Client: What chemical problem does this site on the bacterial phosphotransferase system HPr-related protein pose for my 91-residue minibinder?

The target sequence is: MNAEERSAGESTSKPSLVVSEVLVQNKLGIHARPAAMFVKIANRYESDIRVEKDGEEVNGKSIMGVMLLAASKGSKLKITAVGRDAKEAVEALVKLVNTKFGEDS

The starting binder is: PNEEYKNMTFEEIDELIRRLLEENGQEDPEDIVMVLRMFRRELKGISIEEAKRVQKRLLEKLKKIYPDNEPGYRIMALGINLAVYKKEKAQ

Consultant: The binder must cover exposed hydrophobic side chains while accommodating the charged and polar groups around them. Its helices 3 and 4 lie over the target's A32, A36, V39, I63, M64, M67 and L68, with the target's R33, K40 and S62 alongside. Every structure and binding effect I describe is computed, not measured. Each variant is built on the best design so far, the template, and compared with it.

Client: If the variant with I32->M and I46->W were made, would it lose grip on the target?

Consultant: Yes, its predicted grip loosens greatly. Binder residue 32 still only grazes target A32, residue 46 still rests against target M64, and binder D28 gains contact with target R33. These contacts don't explain the loss. The starting design remains the template.

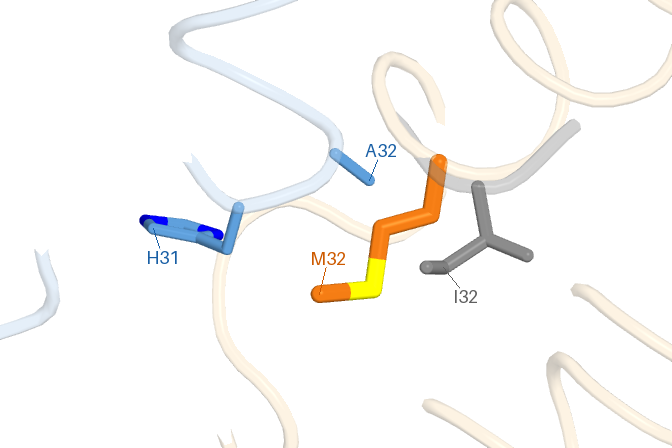
I32->M near target H31 and A32, with the old side chain gray, the new one orange and target residues blue. Here and below, any dashes link polar atoms that lie close in one sampled model; the text goes by what most predictions agree on, which may be fewer bonds.

Client: Suppose V35->S, E42->Q and M76->N were introduced. What would happen to binding?

Consultant: It is predicted to weaken sharply, with no reliable bound arrangement. In the template, binder V35 and M76 touch target A32, while binder E42 hydrogen-bonds to target S62 and the backbone of I63 and M64. Removing both hydrophobic surface and charge may be responsible, but their shares can't be separated.

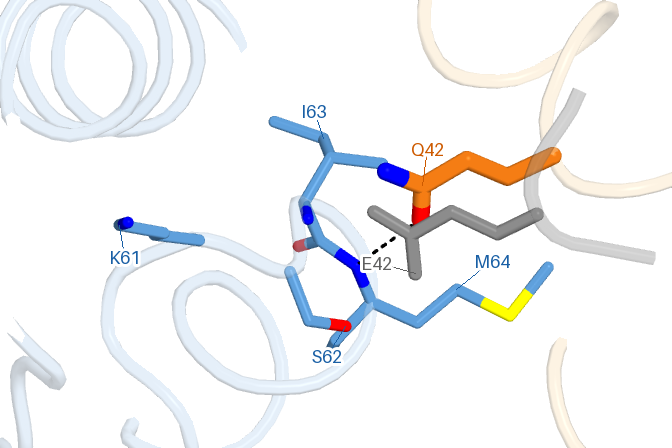
E42->Q beside target K61, S62, I63 and M64.

Client: True or false: with M38->V and L58->Y, the binder no longer binds as well as the template.

Consultant: True, predicted binding is far poorer, and the binder's placement is uncertain. Binder M38 normally meets target A36, V39 and I63, and binder L58 meets target M67 and L68. Valine may fall short, tyrosine may crowd its neighbors, or both.

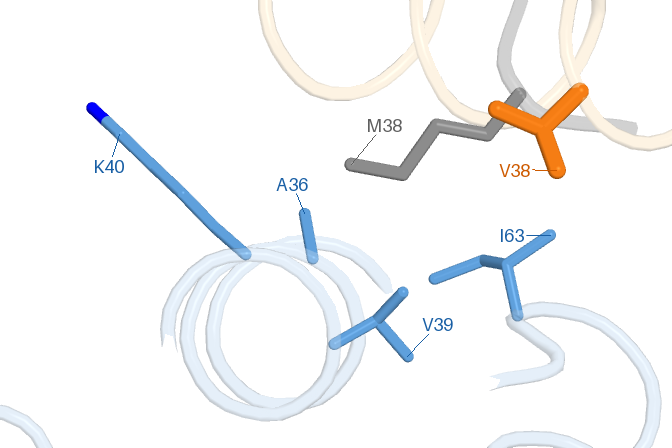
M38->V with target A36, V39, K40 and I63.

Client: Does the variant with M38->S and K64->E outperform the template?

Consultant: No, it is predicted to underperform. Serine keeps target I63 but loses A36 and V39, although binder D28 picks up target R33. Binder residue 64 has no lasting target contact in either form, so lost hydrophobic coverage is the likelier cause.

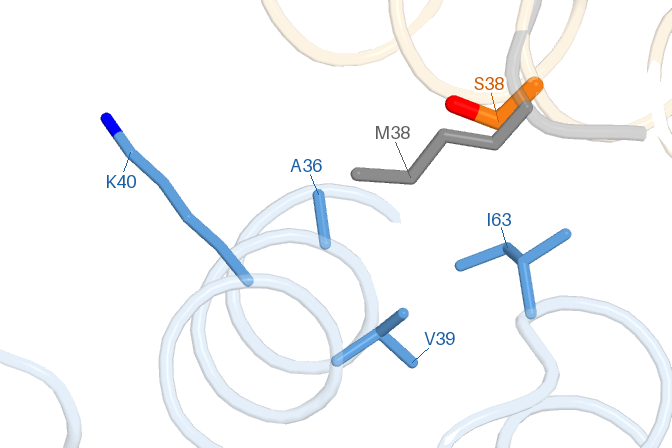
M38->S with target A36, V39, K40 and I63.

Client: What consequence do D31->N and F39->H have for binding?

Consultant: Computed binding becomes much weaker. Neutral asparagine still touches target R33 but gives up the salt bridge. Histidine stays against target M64, yet binder E42 and L43 lose that methionine as binder L58 gains it. Either the missing charge or the disturbed packing could matter.

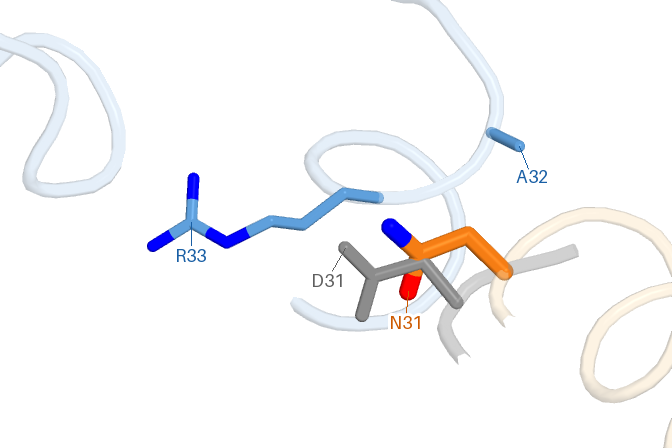
D31->N beside target A32 and R33.

Client: Would a variant with Y5->E and M34->E lose grip?

Consultant: No, its predicted grip tightens, and it becomes the template with both replacements. Binder M34 only leans on target K40, whereas glutamate keeps that contact and adds a salt bridge. Binder residue 5 has no steady contact before or after, so giving the lysine a polar partner is the plausible explanation, though it isn't isolated.

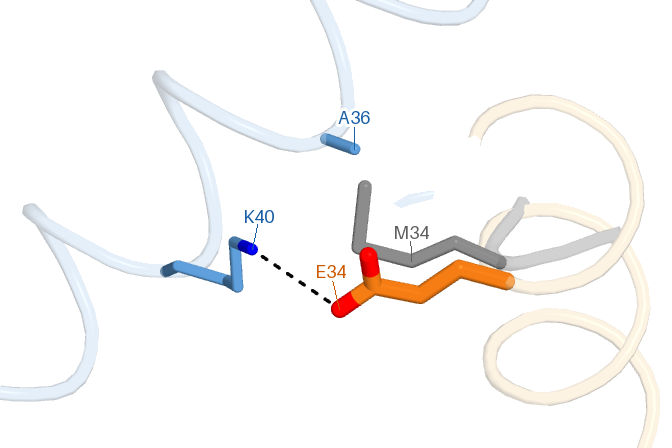
M34->E beside target A36 and K40.

Client: Suppose F39->I, L58->V and Y66->K were introduced. What would happen?

Consultant: Binding is expected to weaken. Binder residue 39 adds target I63 to its M64 contact, while residue 58 keeps target L68 but trades M67 for M64. Lysine loses the tyrosine's faint touch on target H31 and A32, and binder I46 leaves target M64. The rearranged surface may fit less closely.

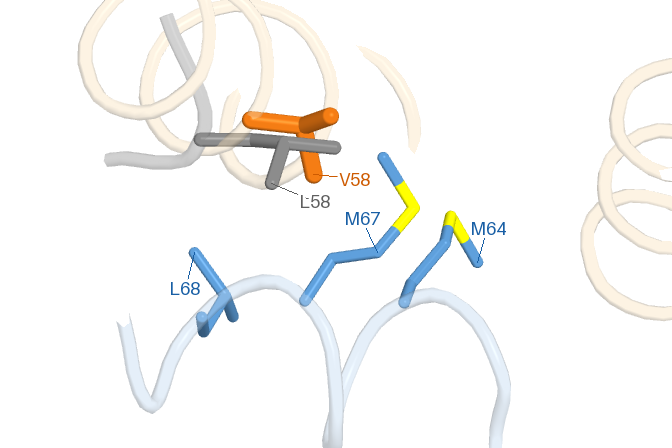
L58->V with target M64, M67 and L68.

Client: True or false: with T9->S and E42->K, the binder falls behind the template.

Consultant: True, far behind in the predictions, with no trustworthy placement. Binder T9 has no regular target contact, so suspicion falls on residue 42. Glutamate accepts hydrogen bonds from target S62 and the backbone at the start of the adjoining helix, which lysine's positive tip cannot do.

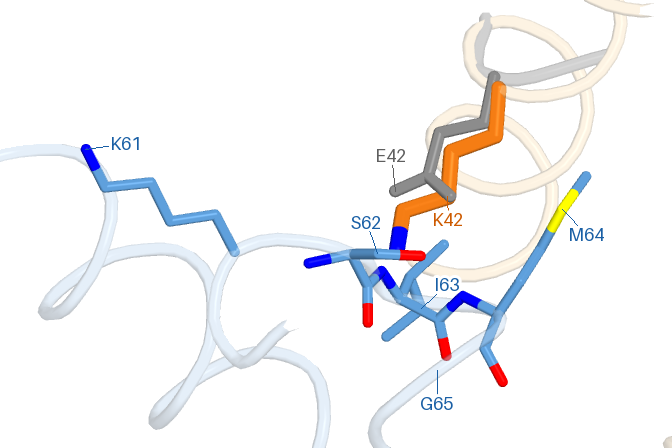
E42->K, with the variant overlaid on the template's pose, beside target K61, S62, I63, M64 and G65.

Client: Does the variant with E42->F and L58->M outperform the template?

Consultant: No, it is predicted to underperform badly, and no convincing complex emerges. Phenylalanine cannot reproduce the glutamate's hydrogen bonds around target S62. That probably contributes, though changing the leucine against target M67 and L68 may also count.

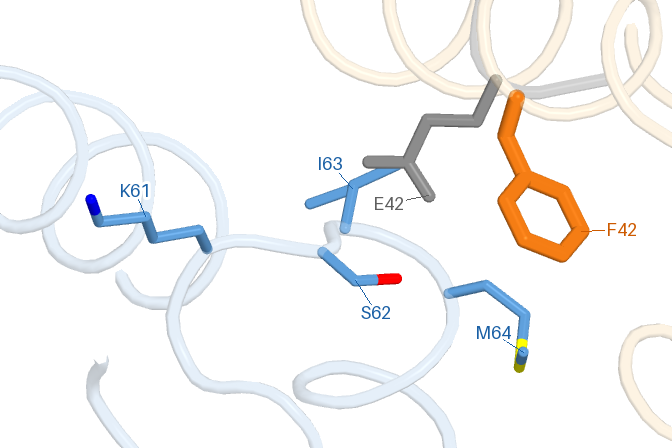
E42->F beside target K61, S62, I63 and M64.

Client: What consequence do I46->M, L62->I and Y66->I have?

Consultant: Modelled binding becomes weaker. Binder residue 46 retains target M64, but residue 62 loses target M67, and residue 66 no longer brushes target H31 and A32. Binder E42 also loses its hydrogen bond to the backbone of target M64. Several small losses may add up.

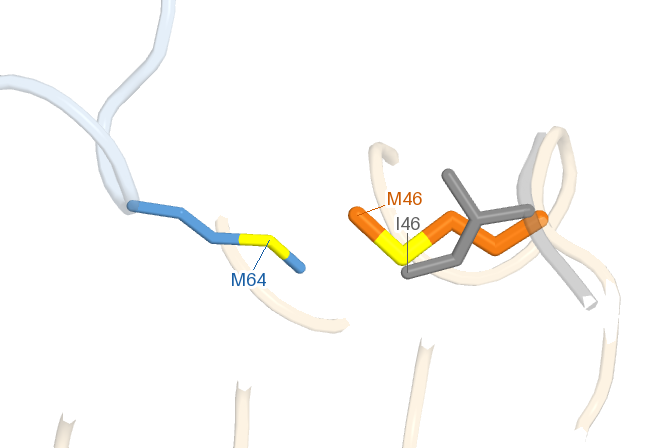
I46->M beside target M64.

Client: If the variant with E34->Q and V35->W were made, would it lose grip?

Consultant: No, its computed grip tightens, and both replacements enter the template. Glutamine exchanges the salt bridge with target K40 for a hydrogen bond. Tryptophan touches target A32, I63 and M67, as valine does in the preceding template. Binder M38 gains target K40, binder I65 gains target M67, and binder K61 hydrogen-bonds to the backbone of target L68, while binder E42 loses its backbone bond to target M64. The benefit may lie in this wider adjustment, and neither replacement can take sole credit.

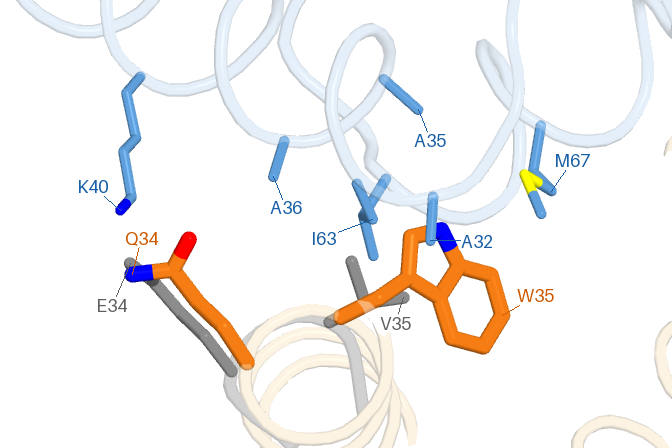
V35->W and E34->Q with target A32, A35, A36, K40, I63 and M67.

Client: Suppose I65->V and M76->L were introduced. How would binding respond?

Consultant: It is predicted to weaken greatly. The shorter valine keeps target H31 and A70 but loses M67, while binder residue 76 stays marginal. Binder Y66 loses a hydrogen bond to the backbone of target A32, and binder Q34 loses packing against target K40. There are gains too, including a salt bridge from binder D28 to target R33, so the contacts don't readily explain so large a drop.

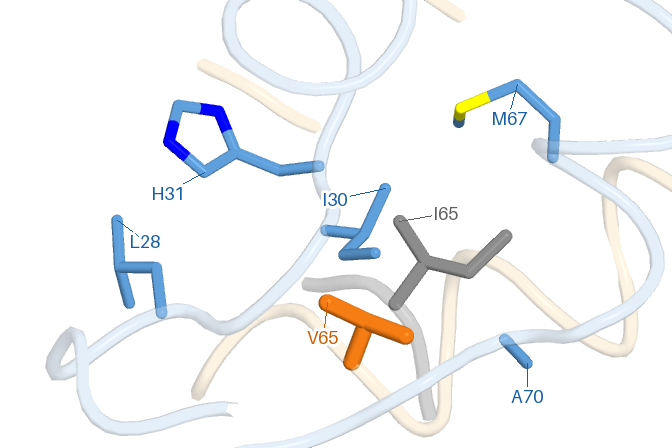
I65->V with target L28, I30, H31, M67 and A70.

Client: True or false: with M38->S and M76->F, the binder no longer matches the template.

Consultant: True, it is predicted to bind far less well. Phenylalanine settles against target A32 and M67, which methionine only skims. Serine, however, gives up target A36, V39 and K40, keeping just I63. Binder Q34 also lets go of target K40, and binder K61 loses its backbone bond to target L68. Shortening residue 38 again looks costly.

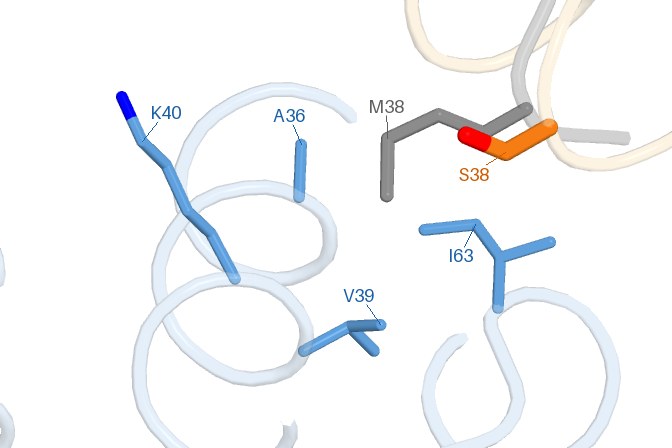
M38->S with target A36, V39, K40 and I63.

Client: Does the variant with M38->I and E42->D outperform the template?

Consultant: No, its predicted binding falls far short. Isoleucine is hydrophobic, yet reaches only target I63. Aspartate keeps the charge and the bond to target I63's backbone, but loses target S62. Binder Q34 and L43 lose target K40 and M64, respectively. Reach seems to matter at both replaced positions.

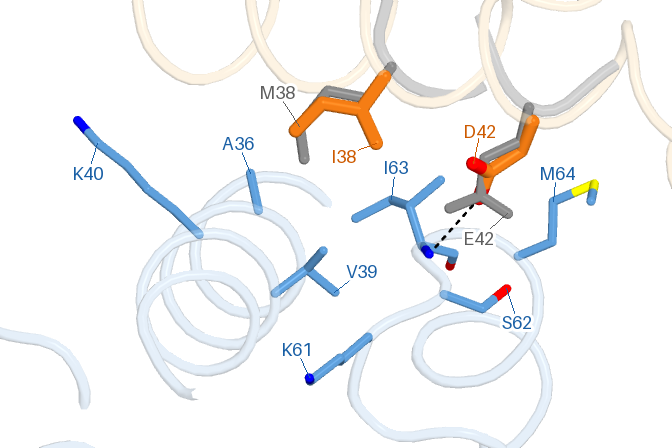
E42->D and M38->I with target A36, V39, K40, S62, I63 and M64.

Client: What consequence do W35->M and M76->W have?

Consultant: Predicted binding becomes weaker. Binder residue 35 keeps the same partners, and tryptophan at 76 makes fuller contact with target A32 and M67. Despite some gains elsewhere, binder Q34 loses target K40 and binder I65 loses target H31. Relocating the bulk may shift how the binder sits.

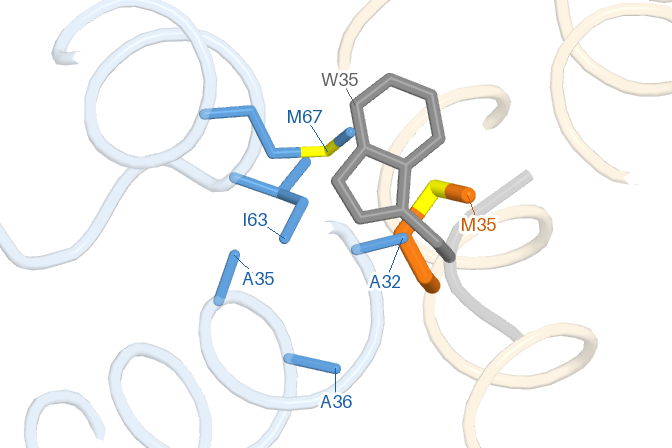
W35->M with target A32, A35, A36, I63 and M67.

Client: Would a variant with W35->V, G72->A and M76->F lose grip?

Consultant: No, its modelled grip tightens, and all three replacements carry forward. Valine keeps target A32 and I63 but releases M67, against which binder F76 now packs. Binder M38 loses target K40, and binder K61 loses target L68. Binder residue 72 has no steady target contact either way, though alanine may stabilize helix 5. A small residue at 35 may complement a ring at 76, but no replacement is isolated.

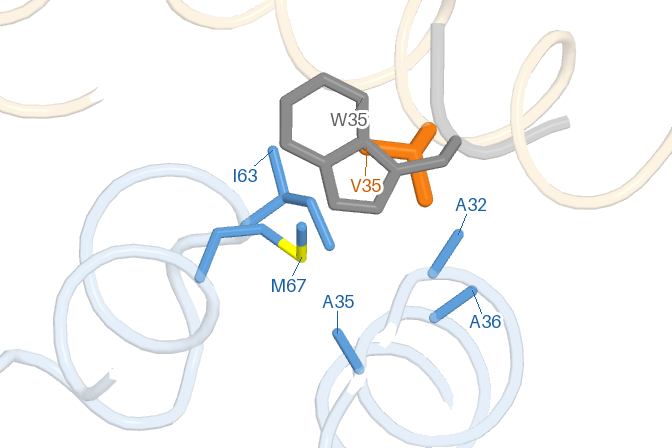
W35->V with target A32, A35, A36, I63 and M67.

Client: Suppose F39->S and E42->T were introduced. What would happen?

Consultant: Binding is expected to weaken. Both new side chains touch target M64, but threonine lacks the glutamate's hydrogen bonds to target S62 and the I63 backbone, and binder I46 loses target M64. Lost polar bonds and thinner packing probably both contribute.

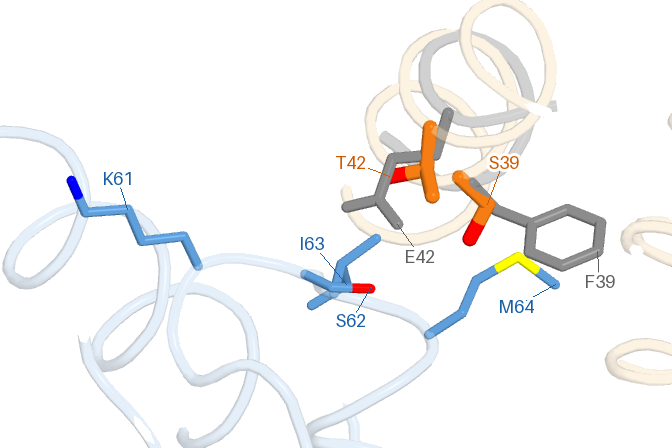
E42->T and F39->S beside target K61, S62, I63 and M64.

Client: Which design comes out best overall?

Consultant: The one carrying Y5->E, M34->Q, G72->A and M76->F, with valine restored at 35. Its predicted binding is far better than the starting design's, and its interface is modelled with confidence.

Its sequence is: PNEEEKNMTFEEIDELIRRLLEENGQEDPEDIVQVLRMFRRELKGISIEEAKRVQKRLLEKLKKIYPDNEPAYRIFALGINLAVYKKEKAQ

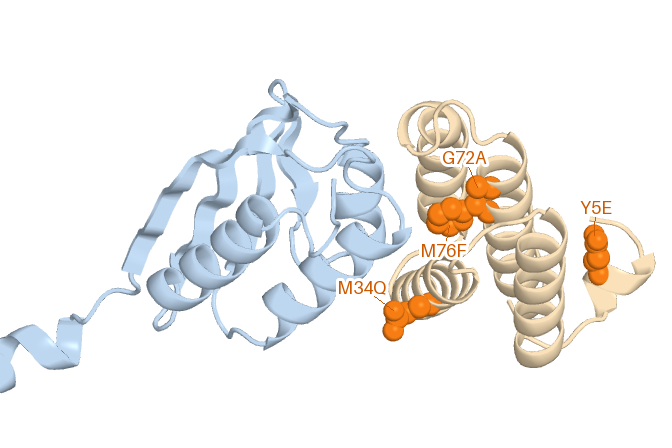
The final complex, with the target pale blue, the binder pale orange and side chains that differ from the start as orange spheres.

Client: What does this target want from a binder?

Consultant: The predictions favor two long side chains on binder helix 3: methionine at 38, spanning target A36, V39 and I63, and glutamate at 42, hydrogen-bonding to target S62 and the neighboring backbone. Every variant that replaces either fares worse, although each carries other replacements too.

Around them, the predictions favor hydrophobic cover. Binder F39, L43, I46 and V54 surround target M64, binder L58, I65 and F76 meet target M67, and binder V35 covers target A32 and I63. Tryptophan also fits at 35 when 76 is methionine. At the edge, they favor glutamine or glutamate at binder position 34 facing target K40, with binder D31 kept beside target R33 and binder Y66 beside target H31 and A32.

They argue against short or branched residues at binder position 38, against shortening, neutralizing or reversing the charge at 42, and against polar residues at 39. Even conservative hydrophobic swaps call for care, since added contacts alone don't ensure better predicted binding.